# Tuning a nanobody against a PqqD family protein

The target is a PqqD family protein from a Bacteroidales bacterium, possibly one domain of a longer chain.

Target sequence: MTSIFNPDTIFQRQKEVVFTFLDHEIMLLNPQTGQYYSFNKVGAYIWELLAKPTSYNELIVSLQAKFDVEKEKCETDTKKFLTLLLDKHLIEIA

The binder is a nanobody of 113 residues, numbered sequentially rather than by an antibody scheme.

Starting sequence: QVQLQESGGGLVQPGGSLRLSCAASGTISSSYEVGWYRQAPGKERELVASIYTFNFLEYAESVEGRFTISRDNVKNTLYLQMNSLKPEDTAMYYCRDNDDESWGQGTQVTVSS

A model of the two together, with the target as the first chain:
């Protein structure tokens, strides 16, 4: 059974999600579920990185380069966030 | 062990506003998934708003633009600001800590002329 968070796992946006950036934050609508979402600047940055298919490892490297964050916390929070995005059908595994 | 107590409900006219509070006891430093749910008579309990990692906010479509969820980590308190209230918002409102699977006892919101 393949873990969804191994370094090579590739994530990408669901194409049907409508979104807009607002001052480093983001607002999203999933028209399939009718749910609205927003993220702070960290979540918005992850969304920007996923404009193209991006591996888990690339996300972690990019986040650590962009933000002053401890690696272990970065991985913990990013895994939770990606799991939420998958559960809400905002992203998919490529 | 987290104990949750909602307050701030009441009777309000359509178009009015209320601010619900949820005071939490127990472990305050946790940044857990927390949210507000509601249950109208004869209906199932439904999500109203939740707050997650990276200030990931989720709102039901029926309340988007009218309700705002927020958290004060110093006071260990979760809030729901409810504006432009409608009769359809009448329900018992519950806060929940999803990691601990804890519920409060609820606070009644009634929107009626």
């Amino acid at each position: 059974m393949t873990s969804i968070f191994n370094p090579d796992t590739i994530f990408q946006r669901q194409k049907e999600v409508v979104f807009t950036f607002l001052d480093h934050e983001i607002m999203l609508l999933n028209p399939q579920t009718g749910q609205y979402y927003s993220f702070n600047k960290v979540g918005a940055y992850i969304w920007e990185l996923l404009a193209k298919p991006t591996s888990y490892n690339e996300l972690i490297v990019s986040l650590q380069a962009k933000f002053d964050v401890e690696k272990e916390k970065c991985e913990t929070d990013t895994k939770k966030f990606l799991t939420l995005l998958l559960d809400k059908h905002l992203i998919e595994i490529a | 062990q987290v104990q949750l107590q909602e307050s701030g409900g009441g009777l309000v006219q359509p178009g009015g506003s209320l601010r619900l509070s949820c005071a939490a006891s127990g472990t305050i430093s946790s940044s857990y998934e927390v949210g507000w749910y509601r249950q109208a008579p004869g209906k199932e309990r439904e999500l109203v708003a939740s707050i997650y990692t990276f200030n990931f906010l989720e709102y039901a479509e029926s309340v988007e633009g009218r309700f705002t969820i927020s958290r004060d980590n110093v006071k260990n308190t979760l809030y729901l600001q409810m504006n432009s209230l409608k009769p359809e918002d009448t329900a018992m409102y519950y806060c929940r800590d999803n990691d601990d699977e804890s519920w409060g006892q609820g606070t009644q919101v009634t929107v009626s002329s």

The site on the target has two parts. One is a strand running from G34 to F39 and leading into N40. The other is a helical surface, where nonpolar V42, I46, F81 and L84 lie among charged D77, K80 and K88. The nanobody approaches mainly through CDR2, pairing the backbones of its L57 and Y59 with the target's S38 and Y36.

All structures and effects described here come from a structural model and are plausible but unverified predictions. Each variant is built on, and compared with, the best design so far, which we call the parent.

## Y52F and F56W

In the Y52F/F56W variant, predicted recognition of the target is poorer than in the parent. In the parent's CDR2, Y52 rests on the target's L84, while F56 lies among Y37, F39, F81, L84, L85 and L90. The variant cannot be placed reliably. Tryptophan may be too large for that enclosure, although the lost hydroxyl at 52 could also matter.

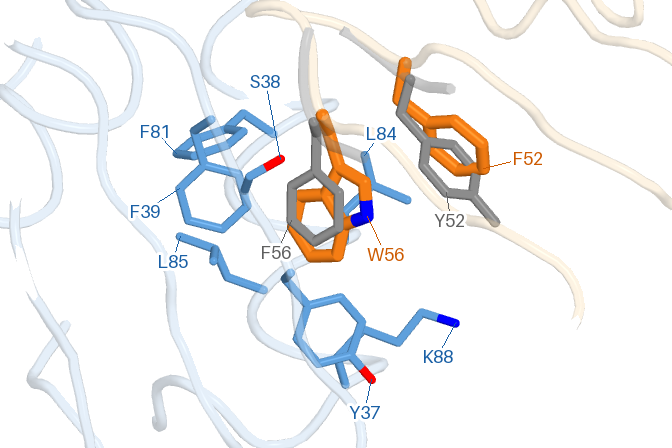
Binder mutations F56W and Y52F near target Y37, F39, F81 and L84, with old side chains gray, new ones orange and target residues blue. Here and below, any dashes link polar atoms that lie close in one sampled model; the description keeps to bonds found in a majority of the models.

## E33L and T53Q

With E33L and T53Q, the modelled complex seems more loosely bound, and its geometry becomes uncertain. E33, in CDR1, has no steady partner in the parent, whereas T53, in CDR2, sits against the target's D77. A long, polar glutamine may fit there badly, but we cannot separate the two mutations.

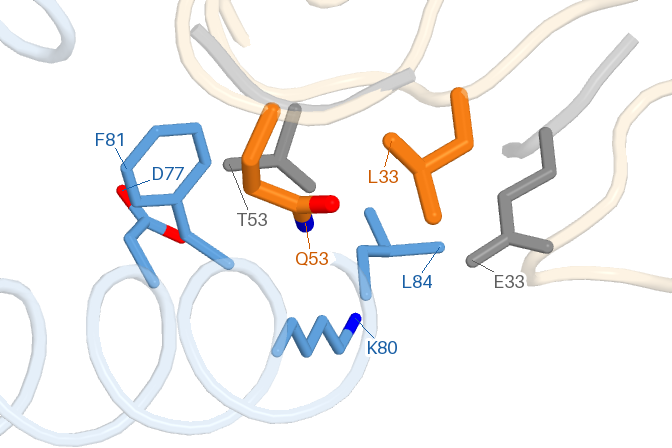
T53Q and E33L with target D77, K80, F81 and L84.

## Y52R and F54I

With Y52R and F54I, the binder is predicted to bind less tightly. The parent's F54 hydrogen-bonds through its backbone to the target's N40 and sets its ring against V42, G43, I46, D77 and F81. No dependable docking emerges for the variant. Isoleucine's early branch may suit this hollow poorly, and arginine at 52 would bring positive charge toward the target's K88.

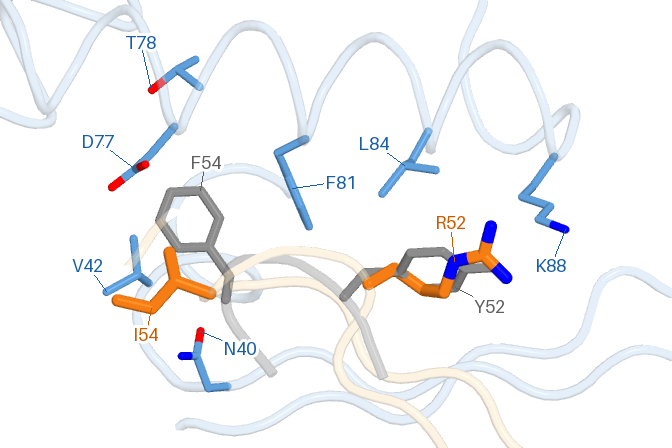
F54I and Y52R with target N40, V42, F81, L84 and K88.

## F56A and N98Y

In the F56A/N98Y variant, predicted recognition improves, and this becomes the parent. Alanine keeps only the target's F39 from the ring's broad set of neighbours, and CDR3 position 98 has no steady contact before or after. Meanwhile, binder F54 reaches T78, and binder E58 gains a hydrogen bond to Y37. Removing bulk may let CDR2 settle better, though an indirect effect of Y98 is also possible.

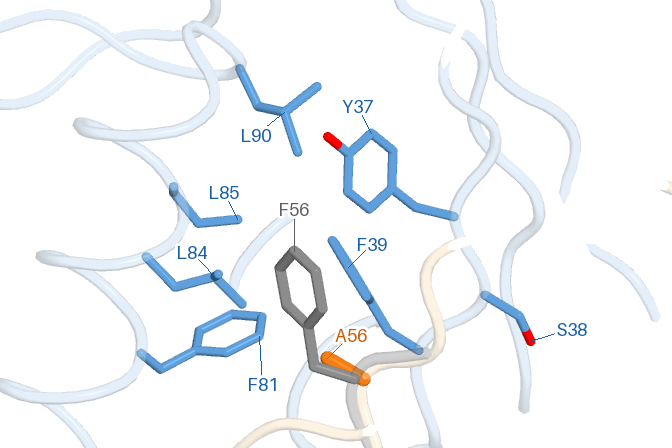
F56A with target Y37, F39, F81 and L84.

## E58L and D99Y

With E58L and D99Y, the modelled complex seems much more loosely bound. The parent's E58, in CDR2, forms a salt bridge with the target's K88 and hydrogen-bonds to Y37, while D99, in CDR3, only grazes K80. The variant finds no well-defined position. Leucine can supply neither of E58's polar interactions, making it the likelier cause.

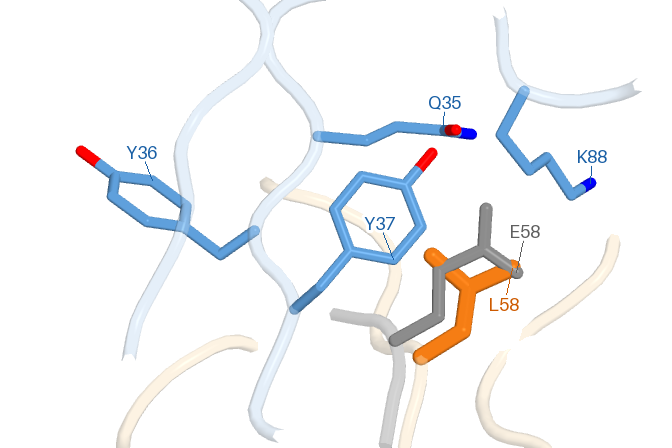
E58L with target Q35, Y36, Y37 and K88.

## E33N

With E33N, the binder is expected to bind less tightly. The glutamate just brushes the target's K80, and asparagine has no lasting contact. Even a loosely placed negative charge probably helps near this lysine.

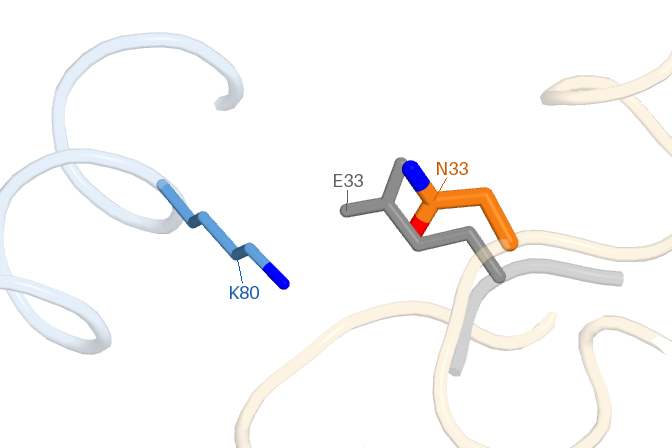
E33N with target K80.

## S30N and N55D

In the S30N/N55D variant, predicted recognition is better, and both mutations carry forward. Position 30, in CDR1, has no steady target contact in either form. In CDR2, D55 leans on the target's N40 just as asparagine does. The contacts do not explain the gain.

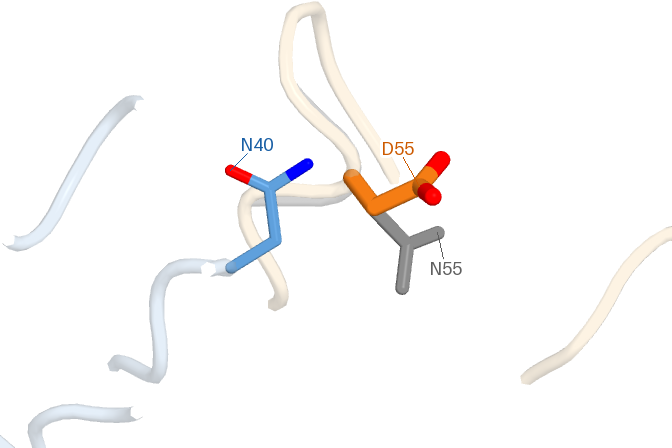
N55D with target N40.

## S31H and A56V

With S31H and A56V, the modelled complex seems about as tightly bound, so the parent stays. Valine adds the target's F81 and L84 to the F39 contact, and binder Y52 and E61 gain hydrogen bonds to K88 and G34. However, histidine in CDR1 loses S31's hydrogen bond to K80. The binder also gives up its D99–K80 salt bridge and its T53–D77 and F54–I46 contacts. Gains and losses may simply cancel.

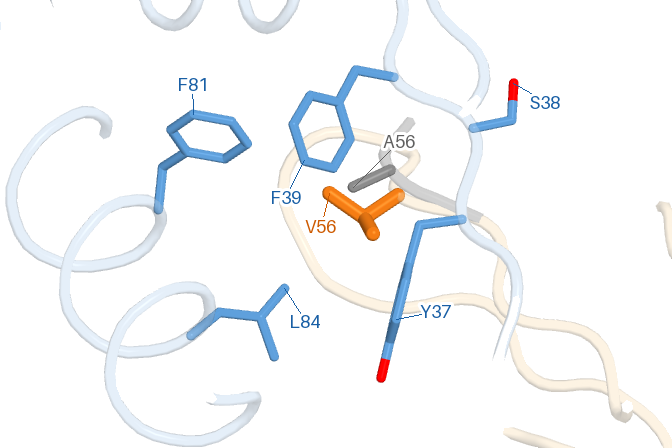
A56V with target F39, F81 and L84.

## E58F and Y59V

With E58F and Y59V, the binder is predicted to bind far less tightly, and its placement is unresolved. Phenylalanine cannot reproduce E58's salt bridge to the target's K88 or its hydrogen bond to Y37. Y59 pairs with Y36 through its backbone, which valine could in principle still do, so suspicion falls mainly on position 58.

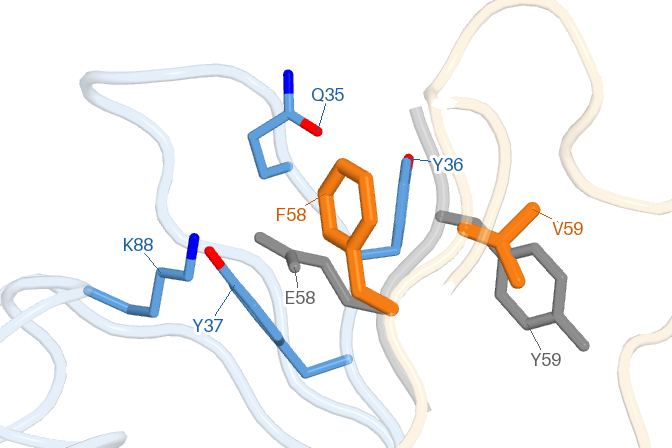
E58F and Y59V with target Q35, Y36, Y37 and K88.

## F54R

In the F54R variant, predicted recognition is far poorer, with no credible bound arrangement. The parent's ring lies against the target's V42, I46, D77, T78 and F81. Although D77 might seem an inviting partner for arginine, the hollow is largely nonpolar, and burying a charge there is probably costly.

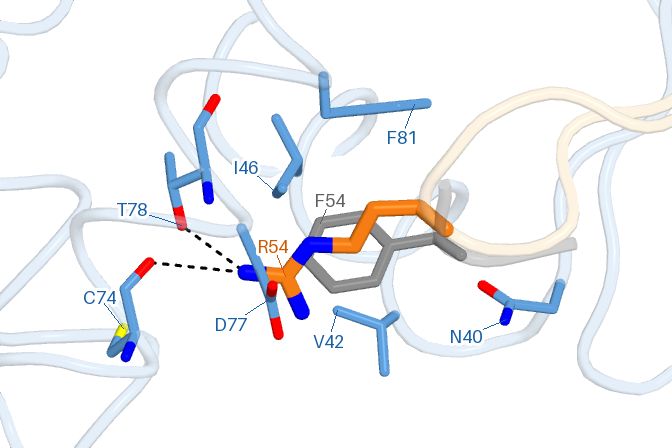
F54R with target V42, I46, D77, T78 and F81.

## F54Q

With F54Q, the modelled complex again seems much looser and lacks a settled orientation. Glutamine is neutral, yet its amide needs hydrogen-bond partners that the target's V42, I46 and F81 side chains cannot offer. This suggests that the hollow dislikes polarity even without charge.

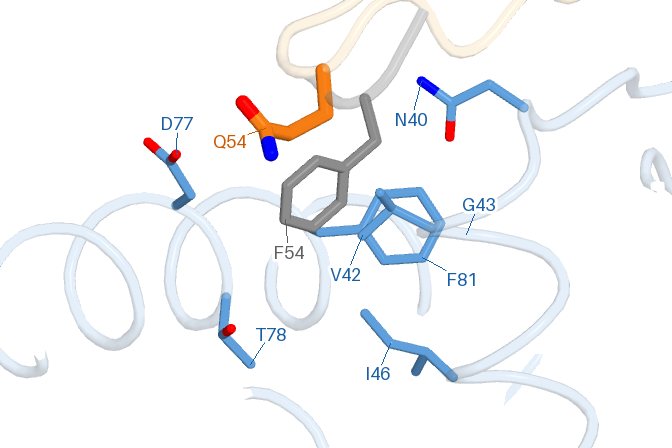
F54Q with target N40, V42, I46 and F81.

## T53V and D100S

With T53V and D100S, the binder is predicted to bind more tightly, giving a new parent. Threonine contacts only the target's D77, while valine also reaches K80 and F81. K80 additionally gains a hydrogen bond from binder S31 and a salt bridge with E33. Swapping a hydroxyl for a methyl plausibly suits the aromatic ring and the lysine's aliphatic stem. Position 100, in CDR3, makes no steady contact either way, but may still contribute.

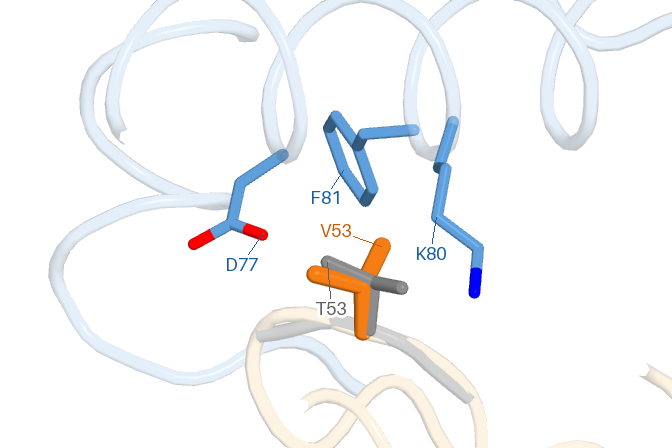
T53V with target D77, K80 and F81.

## D55T and E58M

In the D55T/E58M variant, predicted recognition is much poorer, and the model cannot settle on a complex. The parent's D55 only skims the target's S38, F39 and N40. Methionine roughly matches E58 in length but has no carboxylate for K88 or Y37, which again points to a need for that group.

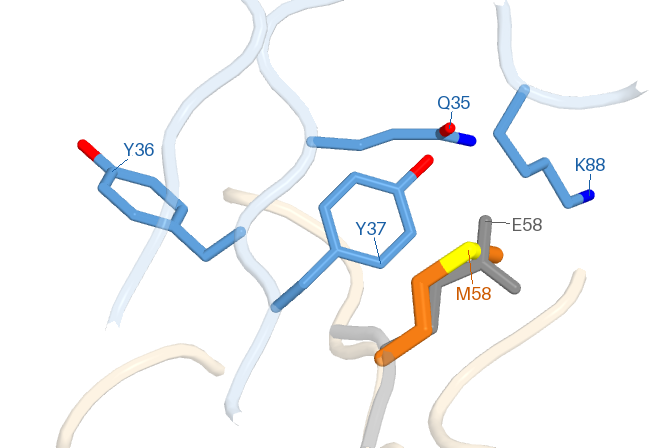
E58M with target Q35, Y36, Y37 and K88.

## S31V and D55T

With S31V and D55T, the modelled complex seems far more loosely bound. Valine cannot make serine's side-chain hydrogen bond to the target's K80 and hardly reaches it, while T55 rests on N40 more fully than aspartate does. The lost bond may be responsible, but both variants carrying T55 fare badly, so it remains suspect too.

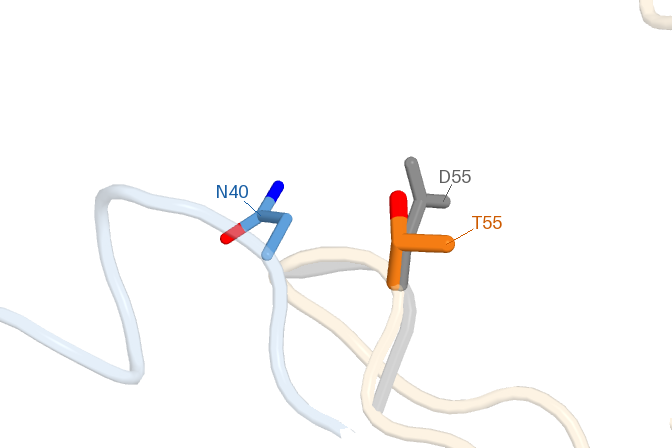
D55T with target N40.

## V53I and F54M

With V53I and F54M, the binder is expected to bind far less tightly, and no reliable interface forms. In the parent, these neighbours both lie against the target's D77 and F81. The replacements remain nonpolar, so shape is the likely problem: isoleucine may crowd its spot, or flexible methionine may fill the hollow poorly.

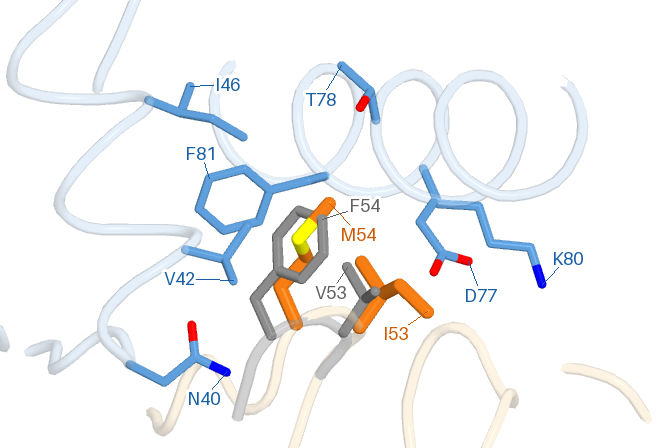
F54M and V53I with target V42, D77, K80 and F81.

## Y52P

In the Y52P variant, predicted recognition is far poorer, and the docking becomes indeterminate. Proline removes the ring that covers the target's L84. It also constrains the backbone and may distort the CDR2 turn that follows.

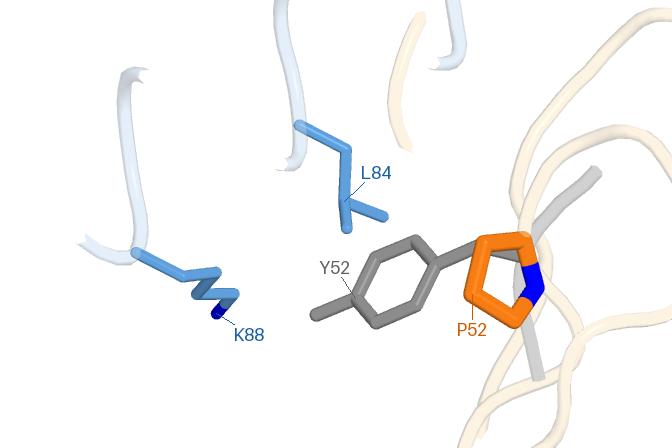
Y52P with target L84 and K88.

## F54L

With F54L, the modelled complex seems more tightly bound, and this variant becomes the parent. Leucine keeps a backbone hydrogen bond to the target's N40 and contacts D77 and F81, but lets go of V42, I46 and T78. Binder Y52 now lies against K88 and hydrogen-bonds to it, and L57 meets S38, while E33 and D99 lose their salt bridges to K80. The smaller nonpolar side chain may let the loop seat better overall.

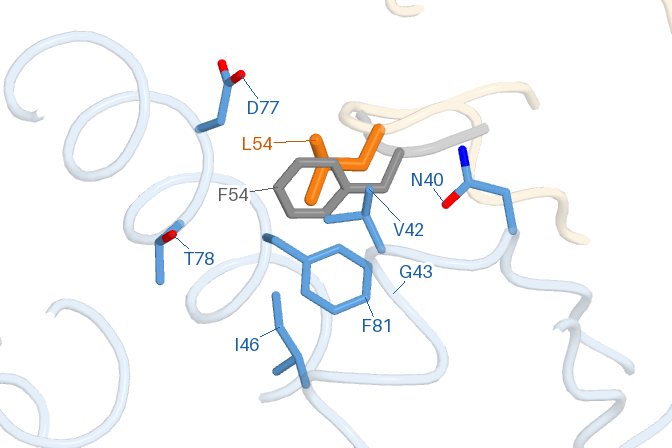
F54L with target N40, V42, I46, D77 and F81.

## Y52K and L54M

With Y52K and L54M, the binder is predicted to bind much less tightly. Lysine still touches the target's L84, but replaces tyrosine's hydrogen bond to K88 with a nearby like charge. Methionine adds contacts with V42 and G43, yet binder E58 loses its hydrogen bonds to Q35 and Y37, and L57 loses its packing against S38. Repulsion is a plausible cause, though methionine may share the blame.

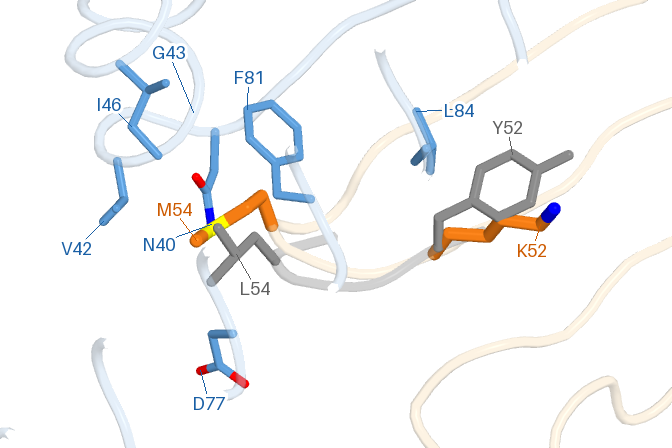
L54M and Y52K with target N40, V42, D77, F81 and L84.

## What this target wants from a binder

The best design is the F54L variant, predicted to bind far better than the start. It carries S30N, T53V, F54L, N55D, F56A, N98Y and D100S.

Final sequence: QVQLQESGGGLVQPGGSLRLSCAASGTISNSYEVGWYRQAPGKERELVASIYVLDALEYAESVEGRFTISRDNVKNTLYLQMNSLKPEDTAMYYCRDYDSESWGQGTQVTVSS

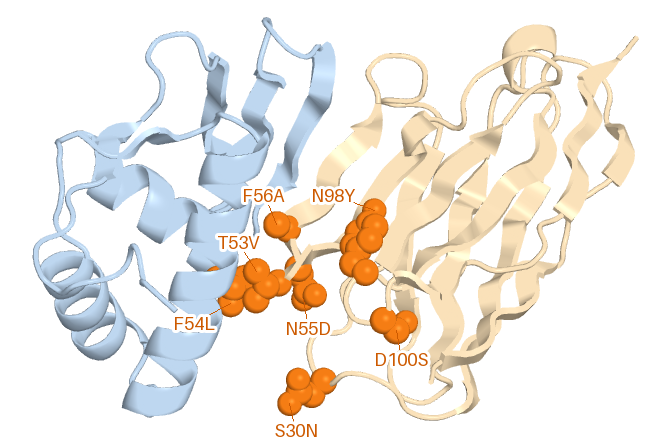
The final complex, with the target pale blue, the binder pale orange and side chains that differ from the start as orange spheres.

The predictions favor an interface carried by CDR2. Binder L57, Y59 and framework E61 pair their backbones with the target's S38, Y36 and G34, while E61 and E64 lie against Y36. Glutamate at 58 engages Q35, Y37 and K88, and tyrosine at 52 covers L84 while hydrogen-bonding to K88. Every variant replacing either scores worse, although most carry a second mutation.

Around the target's F39 and F81, the model prefers modest nonpolar side chains: valine at 53, leucine at 54, and alanine or perhaps valine at 56. Leucine's advantage over phenylalanine at 54 is the only gain isolated to one mutation, and it shows that more contact need not mean better predicted binding.

The predictions argue against arginine or glutamine at 54, nonpolar replacements at 58, and proline or positive charge at 52. More tentatively, they favor keeping S31 and E33 near the target's K80, and aspartate over threonine at 55.